User: The target is a DUF4258 domain-containing protein, and the binder is a nanobody.

Target sequence: MKQPWSPAFATRTINEIGSSLKLTISYTAHAKQRMLERDLVIGDVKYVLKRGFVHEEPEQSTQVGLYKYKIESRTPNSNNRTVRLIIIPDNTSFWVKIVSIMWSDET

Starting nanobody: EVQLVESGGGVVQPGRSLRLSCAASGFTISSRLMHWVRQAPGKGLEWIGNIYQNGNTYYNPSLKSLVTISRDDSTNTLYLQMNSLRAEDTAIYYCARGGIVLEDGELLFLSWGKGTLVTVSS

The two are predicted to dock like this:
């Protein structure tokens, strides 16, 4: 299925990518810094990819045919706060780039 | 200012147990994700495990049965209990505030101590 995906289709597809043994994740320097600041680890990122939900329409990325999605979930160790990832998924290669990470309640 | 001071290292015989301490100052230890890491002579850093703000702990699978991480919030101190010590456990042990263990083996931490040396020798 070509991008952009609707929120419902994106949720299912990203959850499938996140559950795959083929999953490859890359992180921007910005995302790594945000993870350090928030005590978030790779396990939290994988949890959100596997169990999270996309509620909004995607935005274009700088990569042709790829889009940015906001996917979010509470995680087991985030004290009931919702973790939001900004990601660029590629379902053909089972690759996800983590562009940024935040709490859903921060501006 | 944030400080982490490890203690409790020394020379121990194989098969014995040892508890290391990490005294934290400049922040409340229960407010941050805390880690233990070690570095054997001539080797890179090896992640041992962590403890989350809520008290949940996670461990390096290769060490899980040998170590326990705990925290005493009243003394602002992190602990590492090590059992059945072996010669390969000889290392400098560090506690760290915050951090990420990346799948490629990269370790990133906000701050860490000077370490305490554990030598396992007969």

Where does the nanobody sit?

Reply: It covers helices and loops of the target. The binder's CDR1 meets target Asp39, CDR2 gathers around Asn77, and CDR3 lies across Tyr27, Met35, Leu36 and Ile42, with salt bridges to Lys32 and Lys46. Numbering runs sequentially along each chain, with no antibody scheme. All structures and outcomes here are computed, and none is measured in a lab.

User: Binder Arg32 bonds to target Asp39 and the Leu36 backbone, binder Tyr52 rests on Asn77, and binder Leu102 touches Tyr27, Lys32 and Ile42. Would R32K/Y52L/L102Y make the complex more or less stable?

Reply: Far less stable, by prediction, so the starting nanobody remains the working design. The variant cannot be placed reliably on the target, and no single mutation can be blamed.

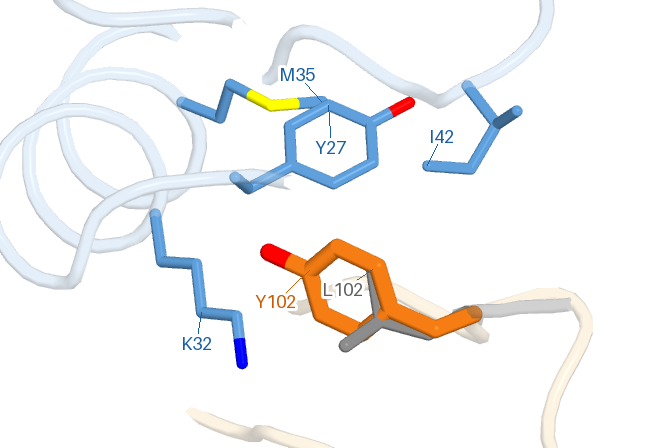
L102Y is shown near target Tyr27, Lys32, Met35 and Ile42, with the old side chain gray, the new one orange and target residues blue. Here and below, any dashes link polar atoms that lie close in one sampled model; the text counts only contacts that most of the models share.

User: In CDR3, Ile100 lies against target Lys32 and Met35. Is the I100E variant a stronger binder?

Reply: No, it is predicted to be much weaker, and no dependable binding arrangement emerges. Burying a charge in this largely hydrophobic patch is probably costly.

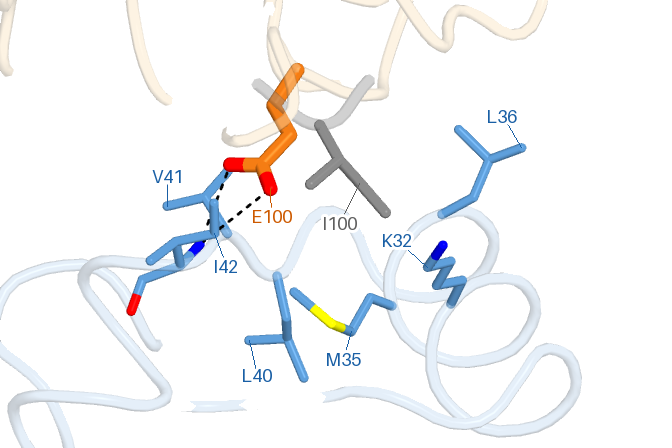
I100E is shown with target Lys32, Met35, Leu36 and Ile42.

User: Its neighbour Gly99 only grazes target Leu36, Leu40 and Val41. How does predicted affinity change with G99N?

Reply: Predicted affinity falls. Asparagine brushes Leu36 and Val41, while binder Ile100 loses its contact with target Lys32. A polar amide may be poorly satisfied beside these nonpolar residues.

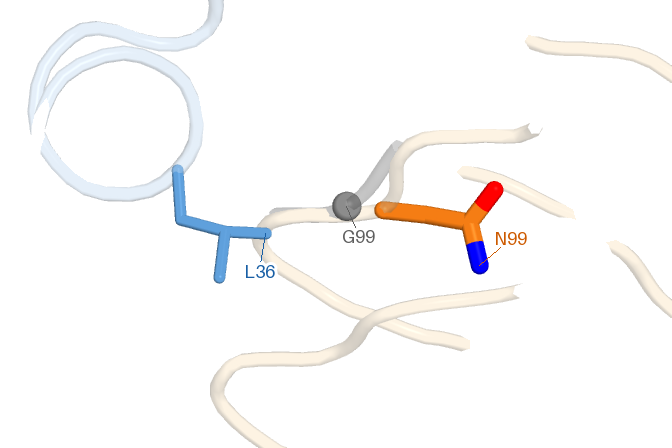
G99N is shown beside target Leu36.

User: Ser31 in CDR1 hardly reaches target Asp39. Is S31T predicted to bind more strongly?

Reply: No, it appears comparable, and serine stays. Threonine is just as peripheral, so its extra methyl probably has little to engage.

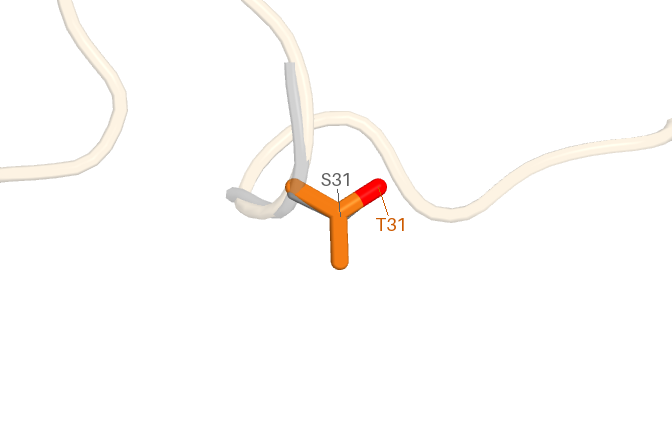
S31T is shown with no target residue near enough to draw.

User: Back at binder Gly99, with its faint contacts to target Leu36, Leu40 and Val41, would G99L make the complex more or less stable?

Reply: More stable in the prediction, so G99L enters the working design. Leucine itself only skims Leu36 and Val41, but binder Arg32 now packs against target Asp39, and binder Ile100 against Ile42. The benefit may be indirect, through the way the loop settles.

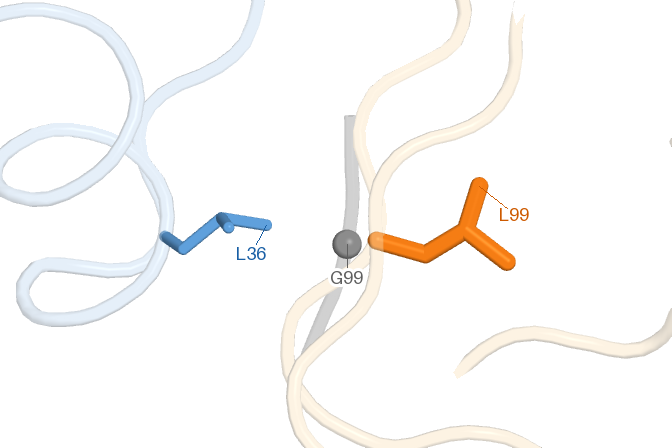
G99L is shown beside target Leu36.

User: Tyr52 in CDR2 rests against target Asn77. Is the Y52I variant a stronger binder?

Reply: No, predicted binding is far weaker. Isoleucine finds no lasting contact, and target Asp39 loses both its packing with binder Arg32 and its hydrogen bond with binder Gln53. The ring may help position its neighbours.

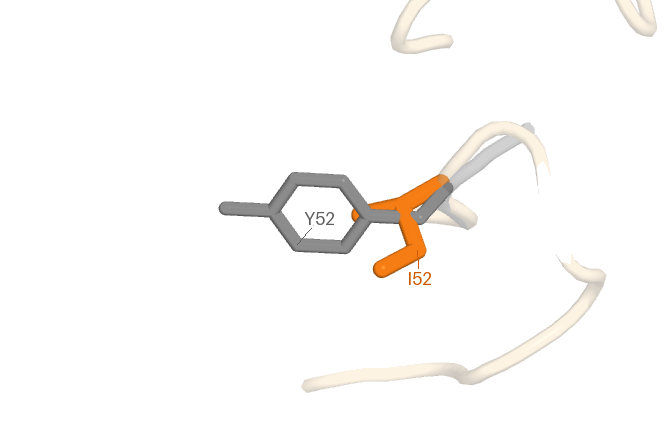
Y52I is shown with the old binder laid onto the new pose and no target residue near enough to draw.

User: What happens to predicted affinity if Y52N replaces that ring against target Asn77?

Reply: It falls. Although asparagine can form hydrogen bonds, it makes no consistent contact with the target, probably because it is too short.

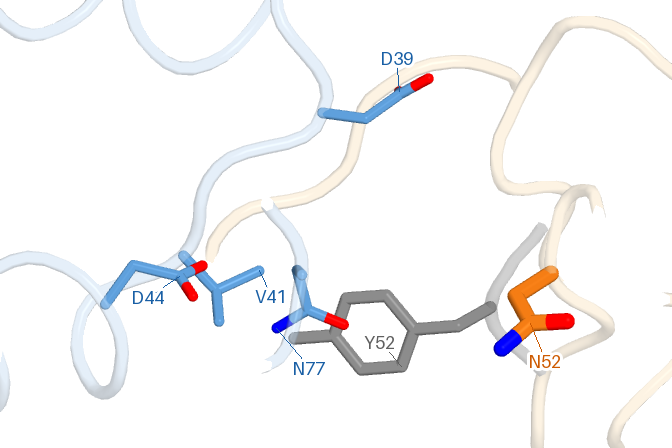
Y52N is shown with target Asp39, Val41, Asp44 and Asn77.

User: Is Y52V, at the same contact with target Asn77, predicted to bind more strongly?

Reply: No, it appears to bind far more weakly. Valine fails to hold the contact, and binder Arg32 stops packing against target Asp39. Valine and isoleucine both fare worse than asparagine, suggesting that branching near the backbone adds to the cost of losing the ring.

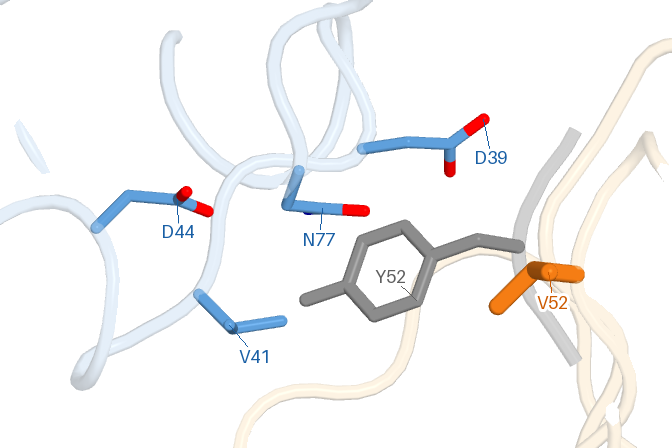
Y52V is shown with target Asp39, Val41, Asp44 and Asn77.

User: Leu110 in CDR3 leans on target Leu36. Would L110I make the complex more or less stable?

Reply: About equally stable, as modelled, so leucine stays. Isoleucine keeps the Leu36 contact and seems an adequate substitute of the same size, though binder Ile100 no longer packs against target Ile42.

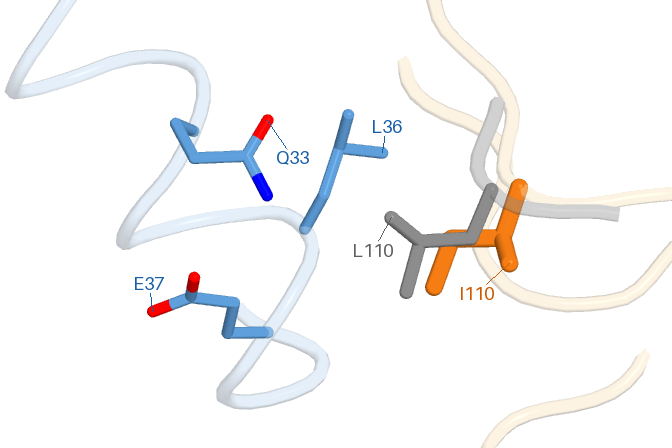
L110I is shown with target Gln33, Leu36 and Glu37.

User: In the working design, Leu99 skims target Leu36 and Val41, Ile100 meets target Met35, Leu36 and Ile42, and Leu108 meets target Lys32 and Leu36. Is L99G/I100F/L108I a stronger binder?

Reply: No, it is predicted to bind about as well and is not carried forward. Binder Phe100 covers target Lys32, Met35, Leu36 and Val41, binder Ile108 keeps only Leu36, and the glycine makes marginal contact. Gains and losses may cancel, but the separate effects are unknown.

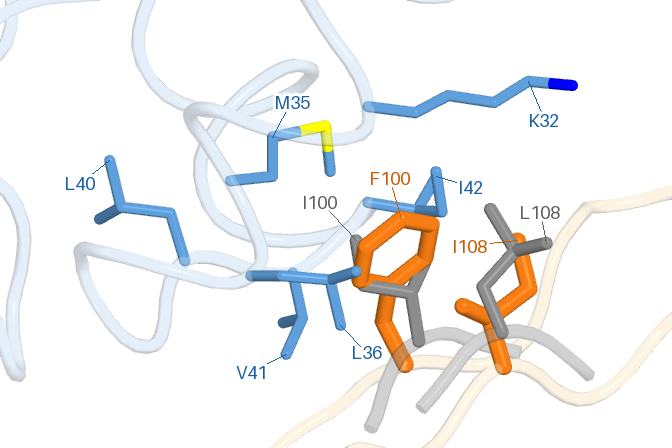
I100F/L108I is shown with target Lys32, Met35, Leu36 and Val41.

User: Binder Leu110 still leans on target Leu36. Describe the change in predicted affinity with L110Y.

Reply: Predicted affinity drops. Tyrosine only grazes Leu36, and binder Arg32 loses its hydrogen bond to that residue's backbone. The rigid ring may fit this spot poorly.

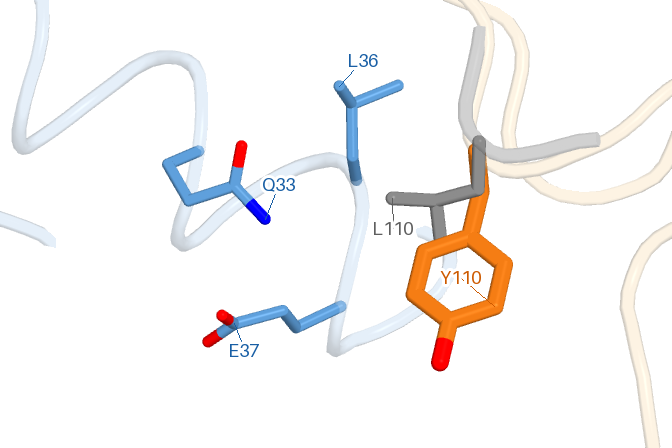
L110Y is shown with target Gln33, Leu36 and Glu37.

User: Binder Arg32 packs against target Asp39, forms a salt bridge with it and hydrogen-bonds to the Leu36 backbone. Is R32K alone predicted to bind more strongly?

Reply: No, it appears to bind more weakly. Lysine keeps only the salt bridge. Charge alone seems insufficient, since arginine's flat guanidinium group also offers a packing surface and more hydrogen-bonding options.

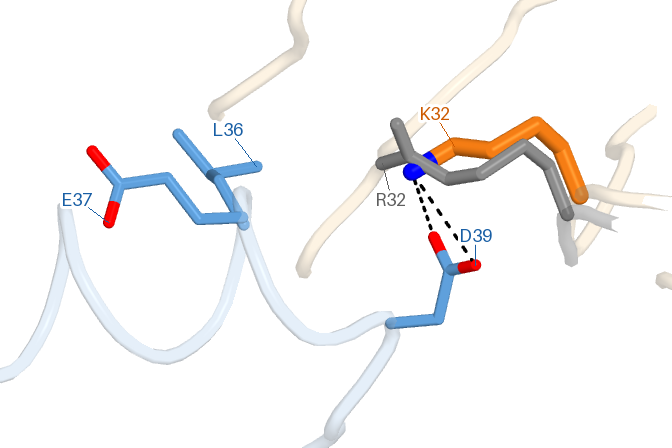
R32K is shown with target Leu36, Glu37 and Asp39.

User: Gly98 in CDR3 lightly brushes target Leu36 and Asp39. With G98Y, would the complex be more or less stable?

Reply: Much less stable, by prediction. Yet tyrosine touches target Met35, Leu36, Asp39 and Leu40 and hydrogen-bonds to the Leu40 backbone. These contacts do not explain the loss; perhaps the loop needs glycine's small size or flexibility.

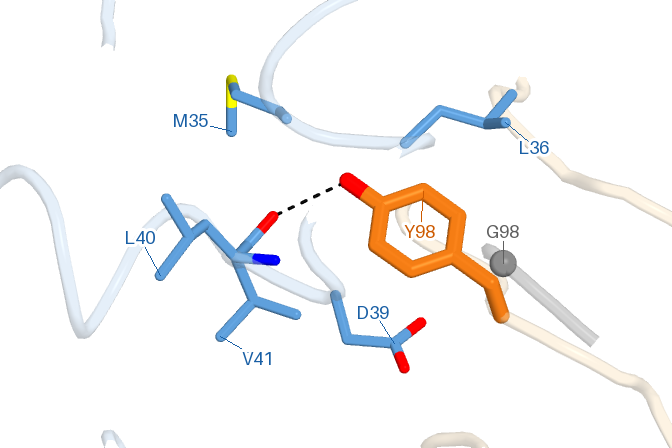
G98Y is shown with target Met35, Leu36, Asp39 and Leu40.

User: In the working design, CDR3's Leu102 packs only against target Tyr27. Is the L102F variant a stronger binder?

Reply: Yes, it is predicted to be stronger, and L102F joins G99L in the working design. Phenylalanine reaches target Tyr27, Lys32 and Ile42. Its broader nonpolar face probably fills the space between them better.

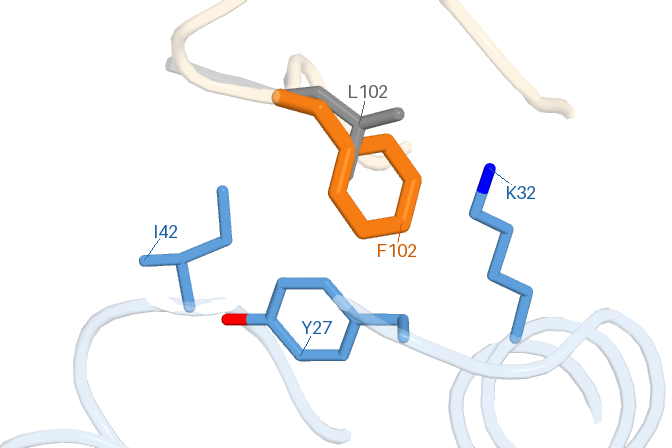
L102F is shown with target Tyr27, Lys32 and Ile42.

User: Binder Tyr52 still rests on target Asn77. How does predicted affinity respond to Y52F?

Reply: It holds steady, and the working design keeps tyrosine. Phenylalanine preserves the Asn77 contact, suggesting that the ring matters and the hydroxyl is dispensable.

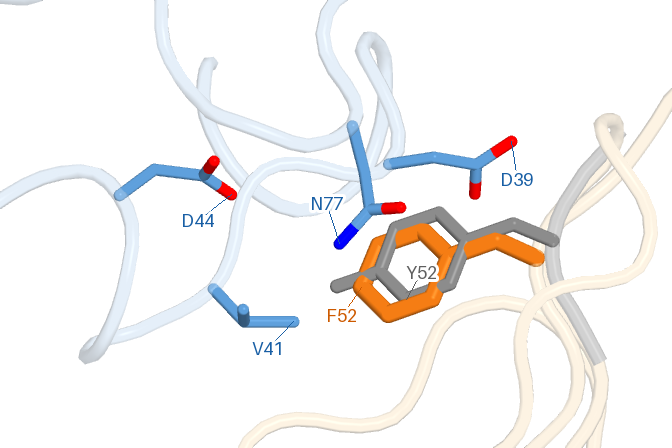
Y52F is shown with target Asp39, Val41, Asp44 and Asn77.

User: Binder Tyr52 meets target Asn77, binder Leu99 skims Leu36 and Val41, and binder Leu110 leans on Leu36. Is Y52F/L99G/L110R predicted to bind more strongly?

Reply: Yes, it appears to, and all three mutations enter the working design. Binder Phe52 contacts target Val41 as well as Asn77, Gly99 remains marginal, and Arg110 just brushes target Gln33, Leu36 and Glu37. Binder Glu103 gains packing against target Ile42, while binder Arg32 loses its bond to the Leu36 backbone and binder Tyr58 its packing against Asn77. Arginine may suit the nearby acidic Glu37, but the contacts give no clear explanation, and no one mutation can take the credit.

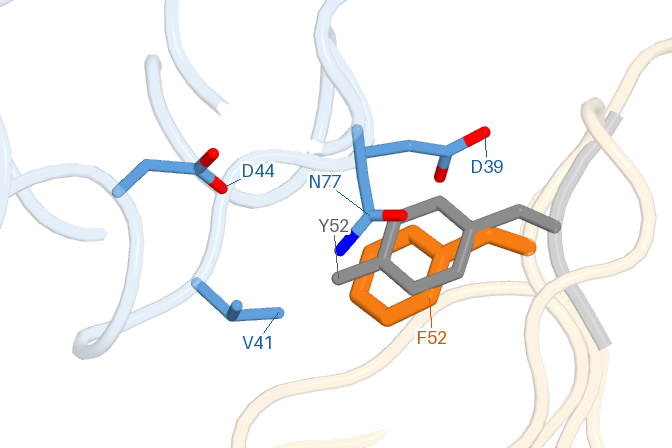
Y52F, from Y52F/L99G/L110R, is shown with target Asp39, Val41, Asp44 and Asn77.

User: In CDR2, Gln53 hydrogen-bonds to target Asp39 and Asn56 to target Asn77. CDR3's Glu103 touches target Ile42 and pairs with Lys46. Would Q53R/N56G/E103T make the complex more or less stable?

Reply: Far less stable in the prediction, so the working design stands. Binder Arg53 bonds to the target's Asn77 backbone, but Gly56 has no lasting contact and Thr103 only grazes target Ile42 and Lys46. Binder Asn54 and Tyr58 also lose their hydrogen bonds to Asn77, and binder Arg32 its packing against Asp39. Losing so much of the polar network probably hurts, though the mutations cannot be judged separately.

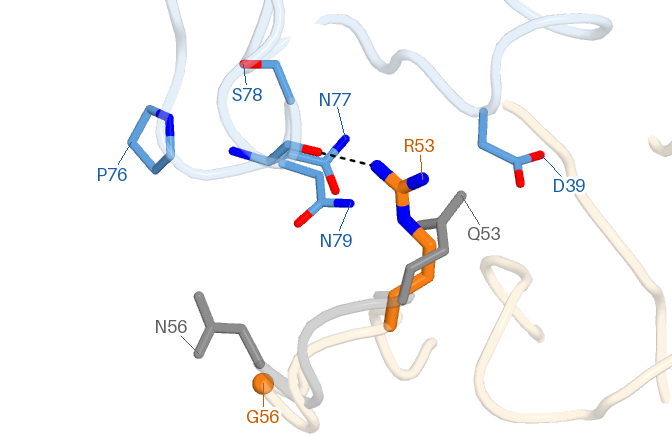
Q53R/N56G is shown with target Asp39, Pro76, Asn77, Ser78 and Asn79.

User: Which design is best overall?

Reply: The one carrying Y52F/L102F/L110R relative to the start, with position 99 back at glycine. It is predicted to bind far better than the starting nanobody, with a confidently modelled interface.

Final sequence: EVQLVESGGGVVQPGRSLRLSCAASGFTISSRLMHWVRQAPGKGLEWIGNIFQNGNTYYNPSLKSLVTISRDDSTNTLYLQMNSLRAEDTAIYYCARGGIVFEDGELLFRSWGKGTLVTVSS

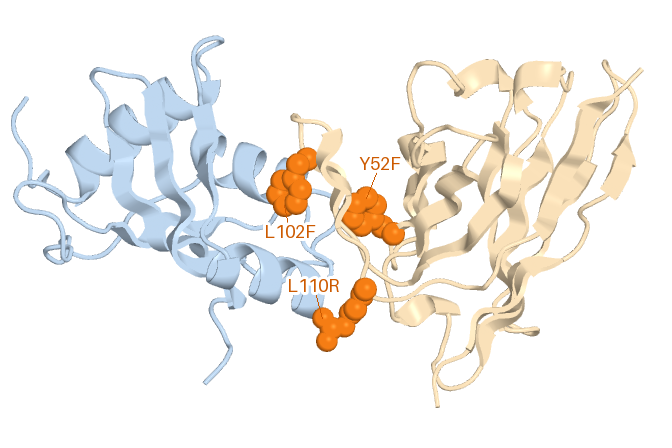
The whole final complex is shown with the target pale blue, the binder pale orange and the Y52F/L102F/L110R side chains as orange spheres.

User: What does this target want from a binder?

Reply: The predictions favor polar contacts on the target's loops and nonpolar packing on its helices. Target Asp39 is held by binder Arg32, Gln53 and the Leu33 backbone, with arginine preferred over lysine at 32. Target Asn77 takes hydrogen bonds from binder Asn54, Asn56 and Tyr58, alongside an aromatic ring at 52.

In CDR3, they favor hydrophobic side chains at 100 and 108 over target Leu36, and phenylalanine at 102. Binder Glu103 and Glu106 pair with target Lys46 and Lys32, though neither glutamate is tested alone. Leucine at 99 helps by itself, but the best design combines Gly99 with Phe52 and Arg110.

On the binder, the predictions argue against glutamate at 100, asparagine at 99, tyrosine at 98 or 110, removing the ring at 52, and replacing the polar contacts at 53, 56 and 103 together.